Client: My target is a transcriptional regulator from Hyphomicrobiales, possibly just one domain: MDRTLFNSLCKAGKFKEALSLAVQGREHEKYAPSRFSMDKRTGLPIFYRGNKRVEADATGEWQLAKNSKP

My starting design is an 87-residue minibinder: SSEEEEEEKRLVLPILIRILLVVRFLERPRYRRKARRYLERLRRRLEAVKRPSSATRAAIRLIERLERGELSRREARREILKIGDML

Predicted structure:
């Protein structure tokens, strides 16, 4: 997914187009999570694929969390 | 005002993306309760909007339907895109 395009669309206030781009990216998810839990401290989910923590960026694209701690 | 409308859209857009991210876990019994809990948190954020736009109201309704198990993953995706037409 083109994160530069997504960010440009958001900065330009083109939220419909940004959403469409993010939704289309969800169909081809290389690092899609297989598990998740809720972080009680933040109220946010923590996602995993196998033994690796994964994170969704602002566009909703999954990627490995390289320096994240639970 | 125009600034308030844009700020509301900046709240709604990430919530829609988060809904899409979590909806796949609603189909899995092991994660269904956790997925519903997260959806409830997202719904509460939308419900805090004082004069909600059509997009905000539609997003609230979408979450309610998902919490009730009324939509498949594909159907949720379509509904998200429909809400996008309101942004």
């Amino acid at each position: 997914m083109d994160r530069t395009l997504f960010n440009s669309l958001c900065k330009a206030g083109k939220f419909k187009e940004a959403l469409s781009l993010a939704v289309q990216g969800r169909e081809h998810e290389k690092y899609a999570p297989s598990r998740f839990s809720m972080d009680k401290r933040t109220g946010l989910p923590i996602f995993y694929r196998g033994n690796k923590r994964v994170e969704a960026d602002a566009t909703g694209e999954w990627q490995l969390a390289k320096n994240s701690k639970p | 005002s125009s600034e308030e409308e844009e700020e509301e859209k900046r709240l709604v857009l990430p919530i829609l993306i988060r809904i899409l991210l979590v909806v796949r876990f609603l189909e899995r019994p092991r994660y269904r309760r956790k997925a519903r809990r997260y959806l409830e948190r997202l719904r509460r954020r939308l419900e805090a909007v004082k004069r909600p736009s059509s997009a905000t109201r539609a997003a609230i309704r979408l979450i309610e339907r998902l919490e009730r198990g009324e939509l498949s993953r594909r159907e949720a995706r379509r509904e998200i895109l429909k809400i996008g037409d309101m942004l």

What does the site look like?

Consultant: Binder helices 1 and 4 cover a helical patch around target Phe15, Leu19 and Val23, with salt bridges at its rim. Helices 1 and 2 meet the target's strands around Phe36, Phe47 and Trp62. All structures and binding effects here are computed, not measured.

Client: Round one is Y31E. Binder Tyr31, in helix 2, lies against target Arg35 and Phe36. True or false: the edit strengthens binding.

Consultant: False; predicted binding gets weaker, so the start remains the working design. Glu31 still meets target Arg35 but leaves Phe36, suggesting that a complementary charge cannot replace the ring's packing.

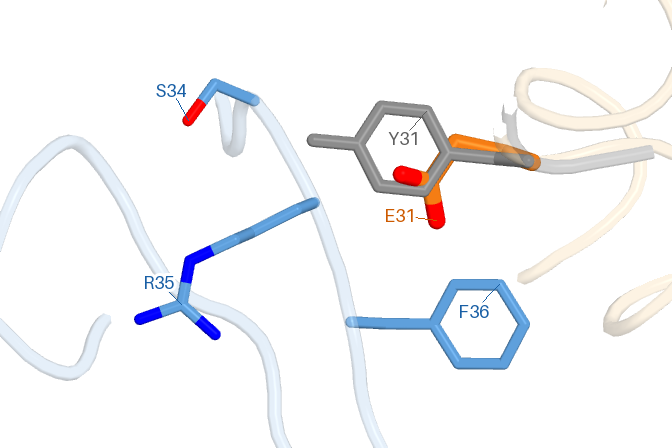
Y31E beside target Ser34, Arg35 and Phe36, with the old side chain gray, the new one orange and target residues blue. In every panel, a dashed line is a polar contact in that particular model; only those that persist from model to model count as bonds in the text.

Client: Binder Arg18 in helix 1 has no lasting target contact, while Arg41 in helix 2 touches target Gly43. Is R18K+R41K a gain-of-affinity pair?

Consultant: Yes, predicted affinity improves, and both edits enter the working design. Lys41 reaches target Met38 as well as Gly43, while Lys18 still has no steady partner. The added packing may help, but neither edit can be credited alone.

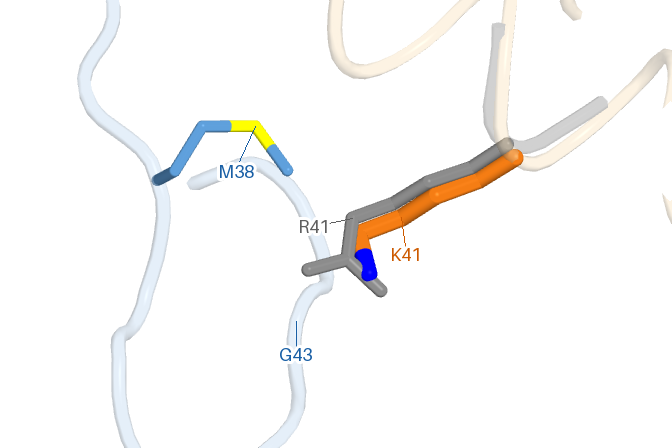
R41K with target Met38 and Gly43.

Client: Binder Leu21, in helix 1, touches target Arg26, Gly60 and Trp62. Is L21N something I'd regret ordering, binding-wise?

Consultant: No, it improves modelled binding and is carried forward. Asn21 stays against target Trp62 and hydrogen-bonds to Arg26. An amide probably suits this partly polar spot better than a hydrocarbon does.

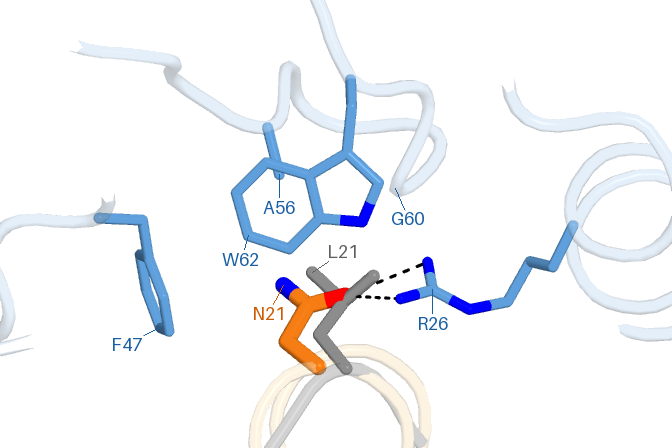
L21N with target Arg26, Gly60 and Trp62.

Client: Binder Arg28, in a loop, hydrogen-bonds to the backbone of target Ser34. How does R28K stack up against the working design?

Consultant: Roughly level in predicted binding, so Arg28 stays. Lysine makes the same bond, and either donor seems adequate.

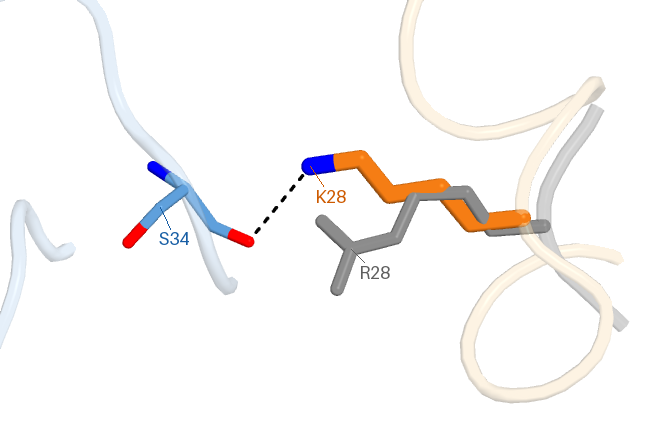
R28K with target Ser34.

Client: Binder Phe25, in helix 1, nestles among target Pro33, Ser34, Arg35, Phe36 and Phe47. True or false: F25Y strengthens binding.

Consultant: False; binding is predicted to weaken. Tyr25 hydrogen-bonds to the backbone of target Pro33 but packs only against Phe36. Accommodating the hydroxyl may unseat the ring, and Phe25 stays.

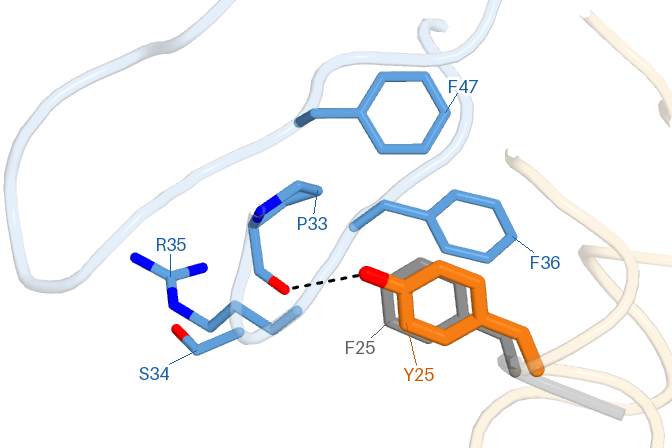
F25Y with target Pro33, Phe36 and Phe47.

Client: F25Y+D85F changes that same ring and also binder Asp85 in helix 4, which forms a salt bridge with target Lys16. Does the pair gain affinity?

Consultant: No, it sharply reduces predicted affinity and is dropped. Tyr25 again bonds to target Pro33, this time keeping more of its packing, while Phe85 merely rests against Lys16. Losing the charge pair plausibly adds to tyrosine's cost.

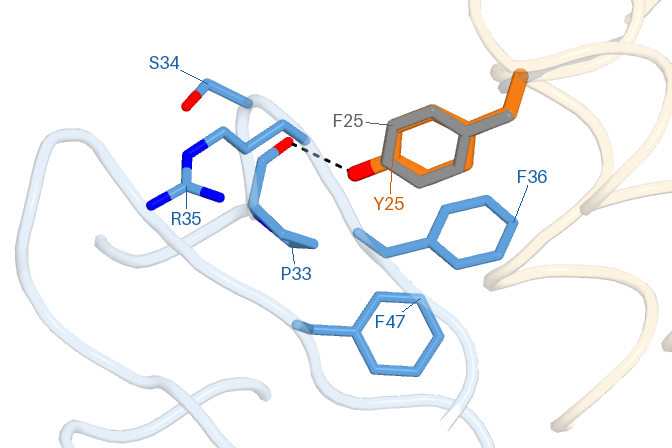
F25Y, from the paired edit, with target Pro33, Arg35, Phe36 and Phe47.

Client: Binder Tyr38, in helix 2, leans on target Met38 and Pro45. Would I regret ordering Y38F?

Consultant: Probably; computed binding gets worse, so Tyr38 stays. Phenylalanine touches the same residues, and the contacts don't explain why the hydroxyl matters.

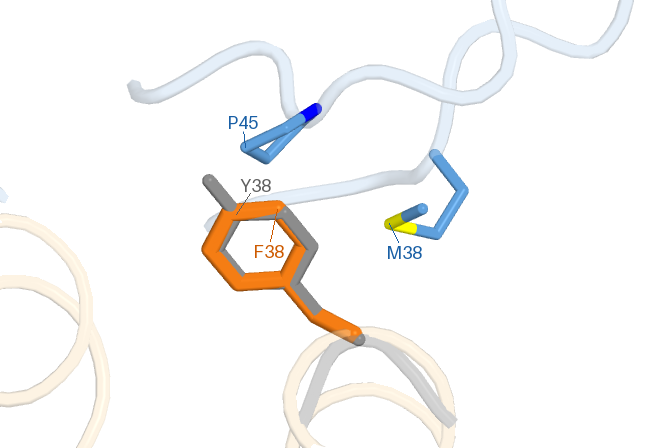
Y38F with target Met38 and Pro45.

Client: Binder Arg24, in helix 1, forms a salt bridge with target Glu29. How does R24E compare with the working design?

Consultant: It falls behind in predicted binding and is set aside. Glu24 finds no stable partner, probably because an attractive pair has become two negative charges.

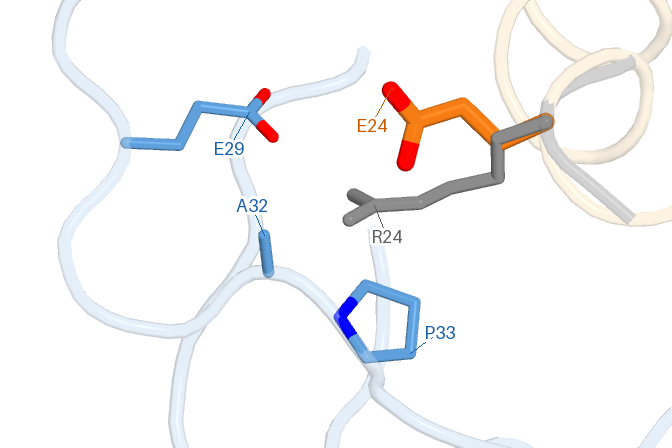
R24E with target Glu29, Ala32 and Pro33.

Client: Binder Asn21 bonds to target Arg26 and touches Trp62. Choose one label for N21S: beneficial, detrimental, or neutral.

Consultant: Detrimental, by prediction, so Asn21 stays. Serine keeps both interactions and adds target Phe47, so a hydrogen bond alone seems insufficient. Elsewhere, binder Ile17 loses a contact it has in the working design with target Thr59, and binder Lys41 leaves target Gly43, which may contribute.

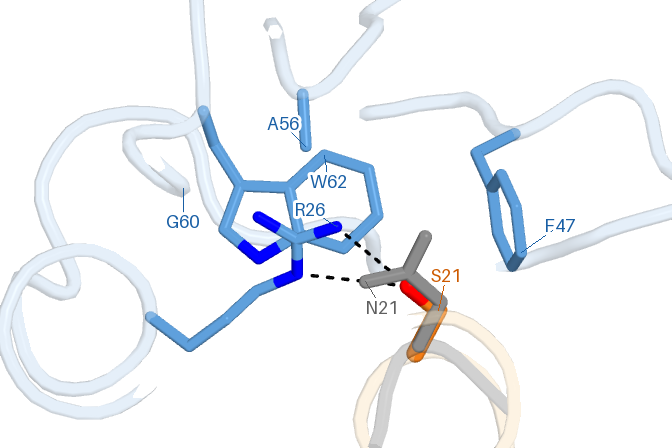
N21S with target Arg26, Phe47 and Trp62.

Client: N21P replaces that same partner of target Arg26 and Trp62. True or false: it strengthens binding.

Consultant: False; predicted binding gets far weaker, and Asn21 stays. Proline touches target Trp62 but loses the bond to Arg26. Lacking a backbone amide hydrogen, it probably also strains helix 1.

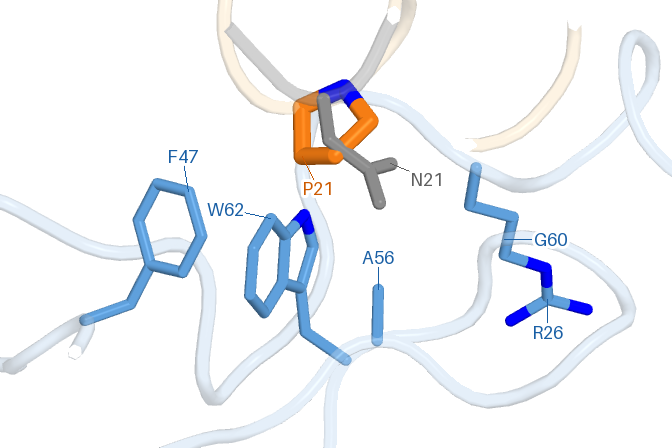
N21P with target Arg26 and Trp62.

Client: K9V+N21L changes binder Lys9, on helix 1 against target Phe15, and Asn21, bonded to target Arg26. Is that a gain in affinity?

Consultant: No, modelled affinity drops steeply, and neither edit is kept. Val9 still touches target Phe15, but binder Glu6 and Arg10 let go of it, and Arg10 loses a hydrogen bond to the backbone of target Cys10. Leu21 keeps target Trp62 without the Arg26 bond. Undoing L21N likely explains part of the drop.

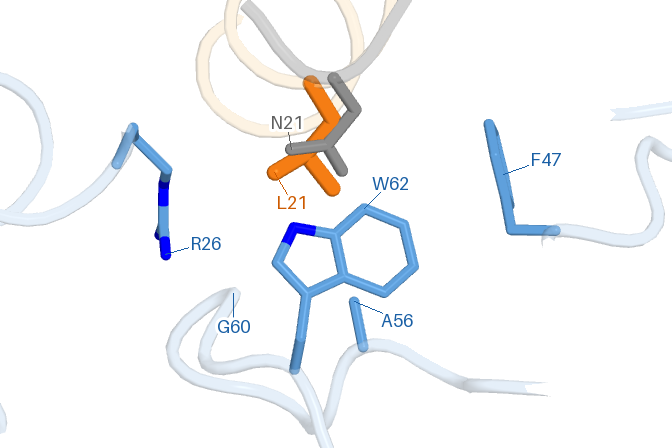
N21L with target Arg26 and Trp62.

Client: Binder Leu81, in helix 4, sits against target Val23. Would I regret ordering L81V?

Consultant: Not really; expected binding is about the same, and Leu81 stays. Valine also reaches target Val23, so a smaller hydrophobic group appears sufficient.

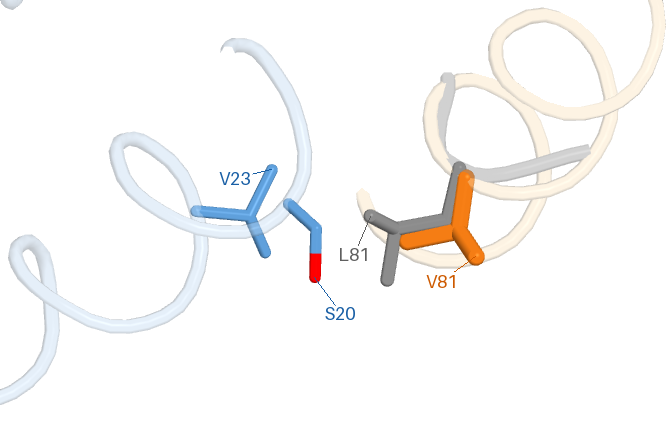
L81V with target Ser20 and Val23.

Client: Binder Glu6 in helix 1 touches target Phe15, and binder Ile80 in helix 4 touches target Leu19. How does E6S+I80V stack up?

Consultant: Behind the working design in predicted binding, so both are dropped. Ser6 only grazes target Phe15, while Val80 keeps Leu19. Contacts also vanish between binder Ile17 and target Thr59, and between binder Ala35 and target Phe36. Shorter side chains may loosen the fit, though their effects can't be separated.

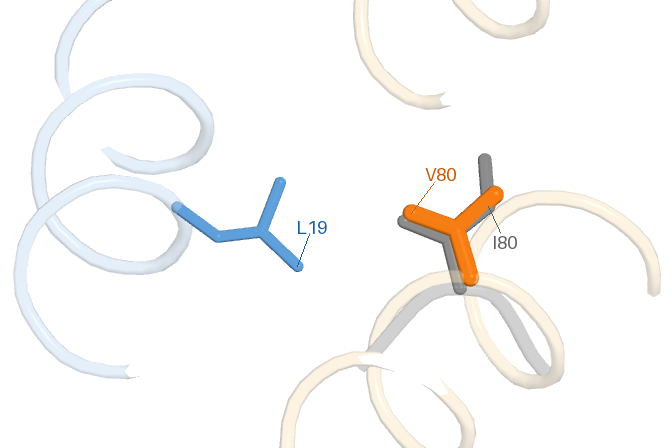
I80V with target Leu19.

Client: Binder Arg10, in helix 1, bonds to the backbone of target Cys10 and touches Phe15; binder Asn21 bonds to target Arg26. Is R10F+N21L beneficial, detrimental, or neutral?

Consultant: Strongly detrimental in the predictions, so the working design stands. Phe10 keeps target Phe15, and Leu21 meets target Arg26, Gly60 and Trp62. Both hydrogen bonds disappear, and the nonpolar contacts apparently don't compensate.

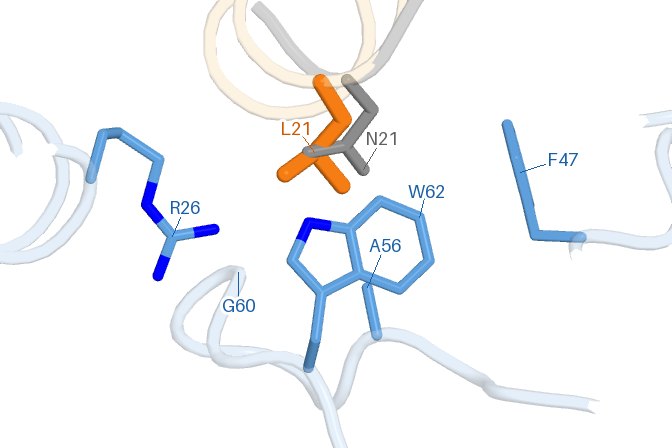
N21L with target Arg26, Gly60 and Trp62.

Client: Binder Arg28 bonds to the backbone of target Ser34, and binder Lys34 in helix 2 lies along target Phe36. True or false: R28M+K34L strengthens binding.

Consultant: False; predicted binding is essentially unchanged, and the pair isn't adopted. Met28 hardly reaches target Ser34, while Leu34 spreads over target Phe36, Ser37 and Met38. Extra packing may offset the lost bond, or neither may matter much.

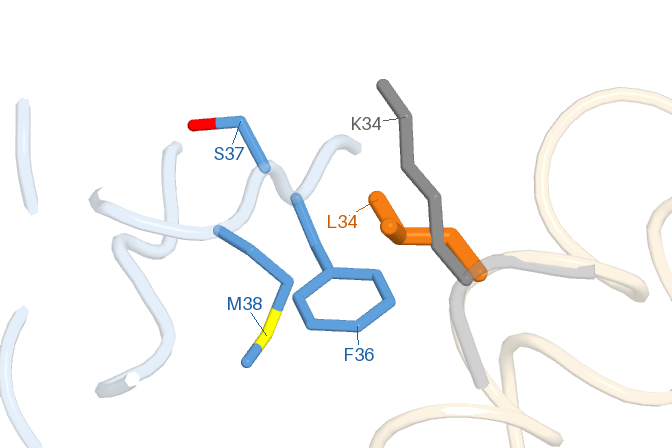
K34L with target Phe36, Ser37 and Met38.

Client: Binder Ile17, in helix 1, touches target Phe6, Ala22 and Thr59. Is I17Q a gain-of-affinity edit?

Consultant: Yes, predicted affinity improves, and it joins the working design. Gln17 keeps only target Phe6, but binder Leu13, Leu20 and Asn21 gain target Phe15, Ala22 and Phe47, respectively. Binder Glu6 and Arg10 leave target Phe15, and the bond to target Cys10 goes. The helix may settle more favorably, though these mixed changes give no clear explanation.

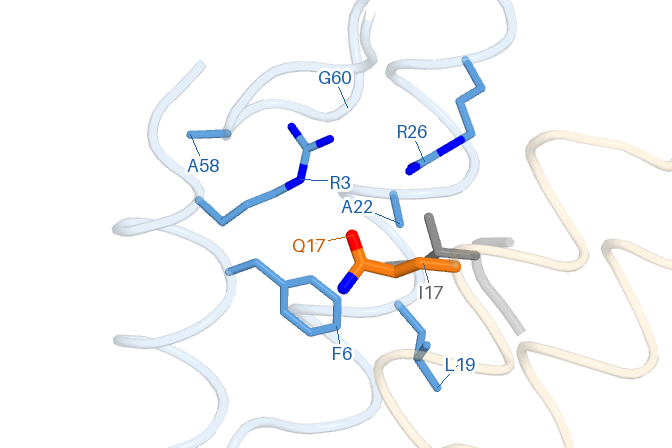
I17Q with target Phe6, Leu19, Ala22 and Arg26.

Client: Which design comes out best overall?

Consultant: The one carrying I17Q+R18K+L21N+R41K, predicted to bind far better than the start, with a confidently modelled interface: SSEEEEEEKRLVLPILQKILNVVRFLERPRYRRKARRYLEKLRRRLEAVKRPSSATRAAIRLIERLERGELSRREARREILKIGDML

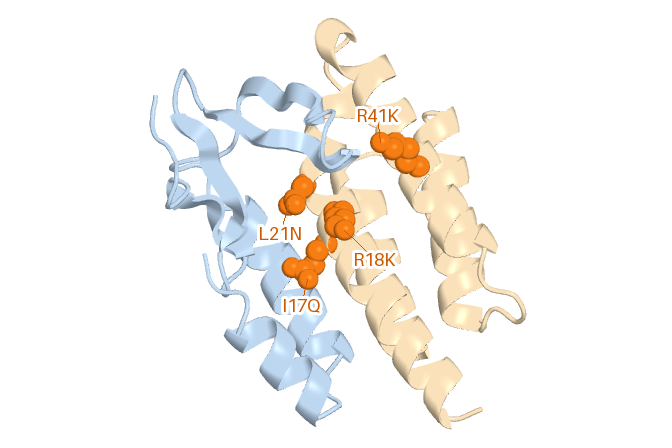
The whole final complex, with the target pale blue, the binder pale orange and side chains that differ from the start as orange spheres.

Client: So what does this target want from a binder?

Consultant: The predictions favor hydrophobic side chains at binder positions 13, 16, 20, 80 and 81, covering target Phe15, Leu19 and Val23. Along the target's strands they favor particular aromatics: binder Phe25 and Tyr31 around target Phe36, and binder Tyr38 against target Met38 and Pro45. Between these patches they prefer amides, with binder Gln17 on target Phe6 and binder Asn21 bonded to target Arg26. At the rim, the favored design pairs binder Arg24, Arg77 and Asp85 with target Glu29, Glu27 and Lys16, respectively, and it carries lysines at 18 and 41 together.

Lysine at binder position 28, valine at 81 and the R28M+K34L pair appear tolerated. The predictions argue against glutamate at 24 or 31, tyrosine at 25, phenylalanine at 38, and leucine, serine or especially proline at 21. Shortening 6 and 80 together also looks unfavorable, while K9V, R10F and D85F are suspect only from paired edits.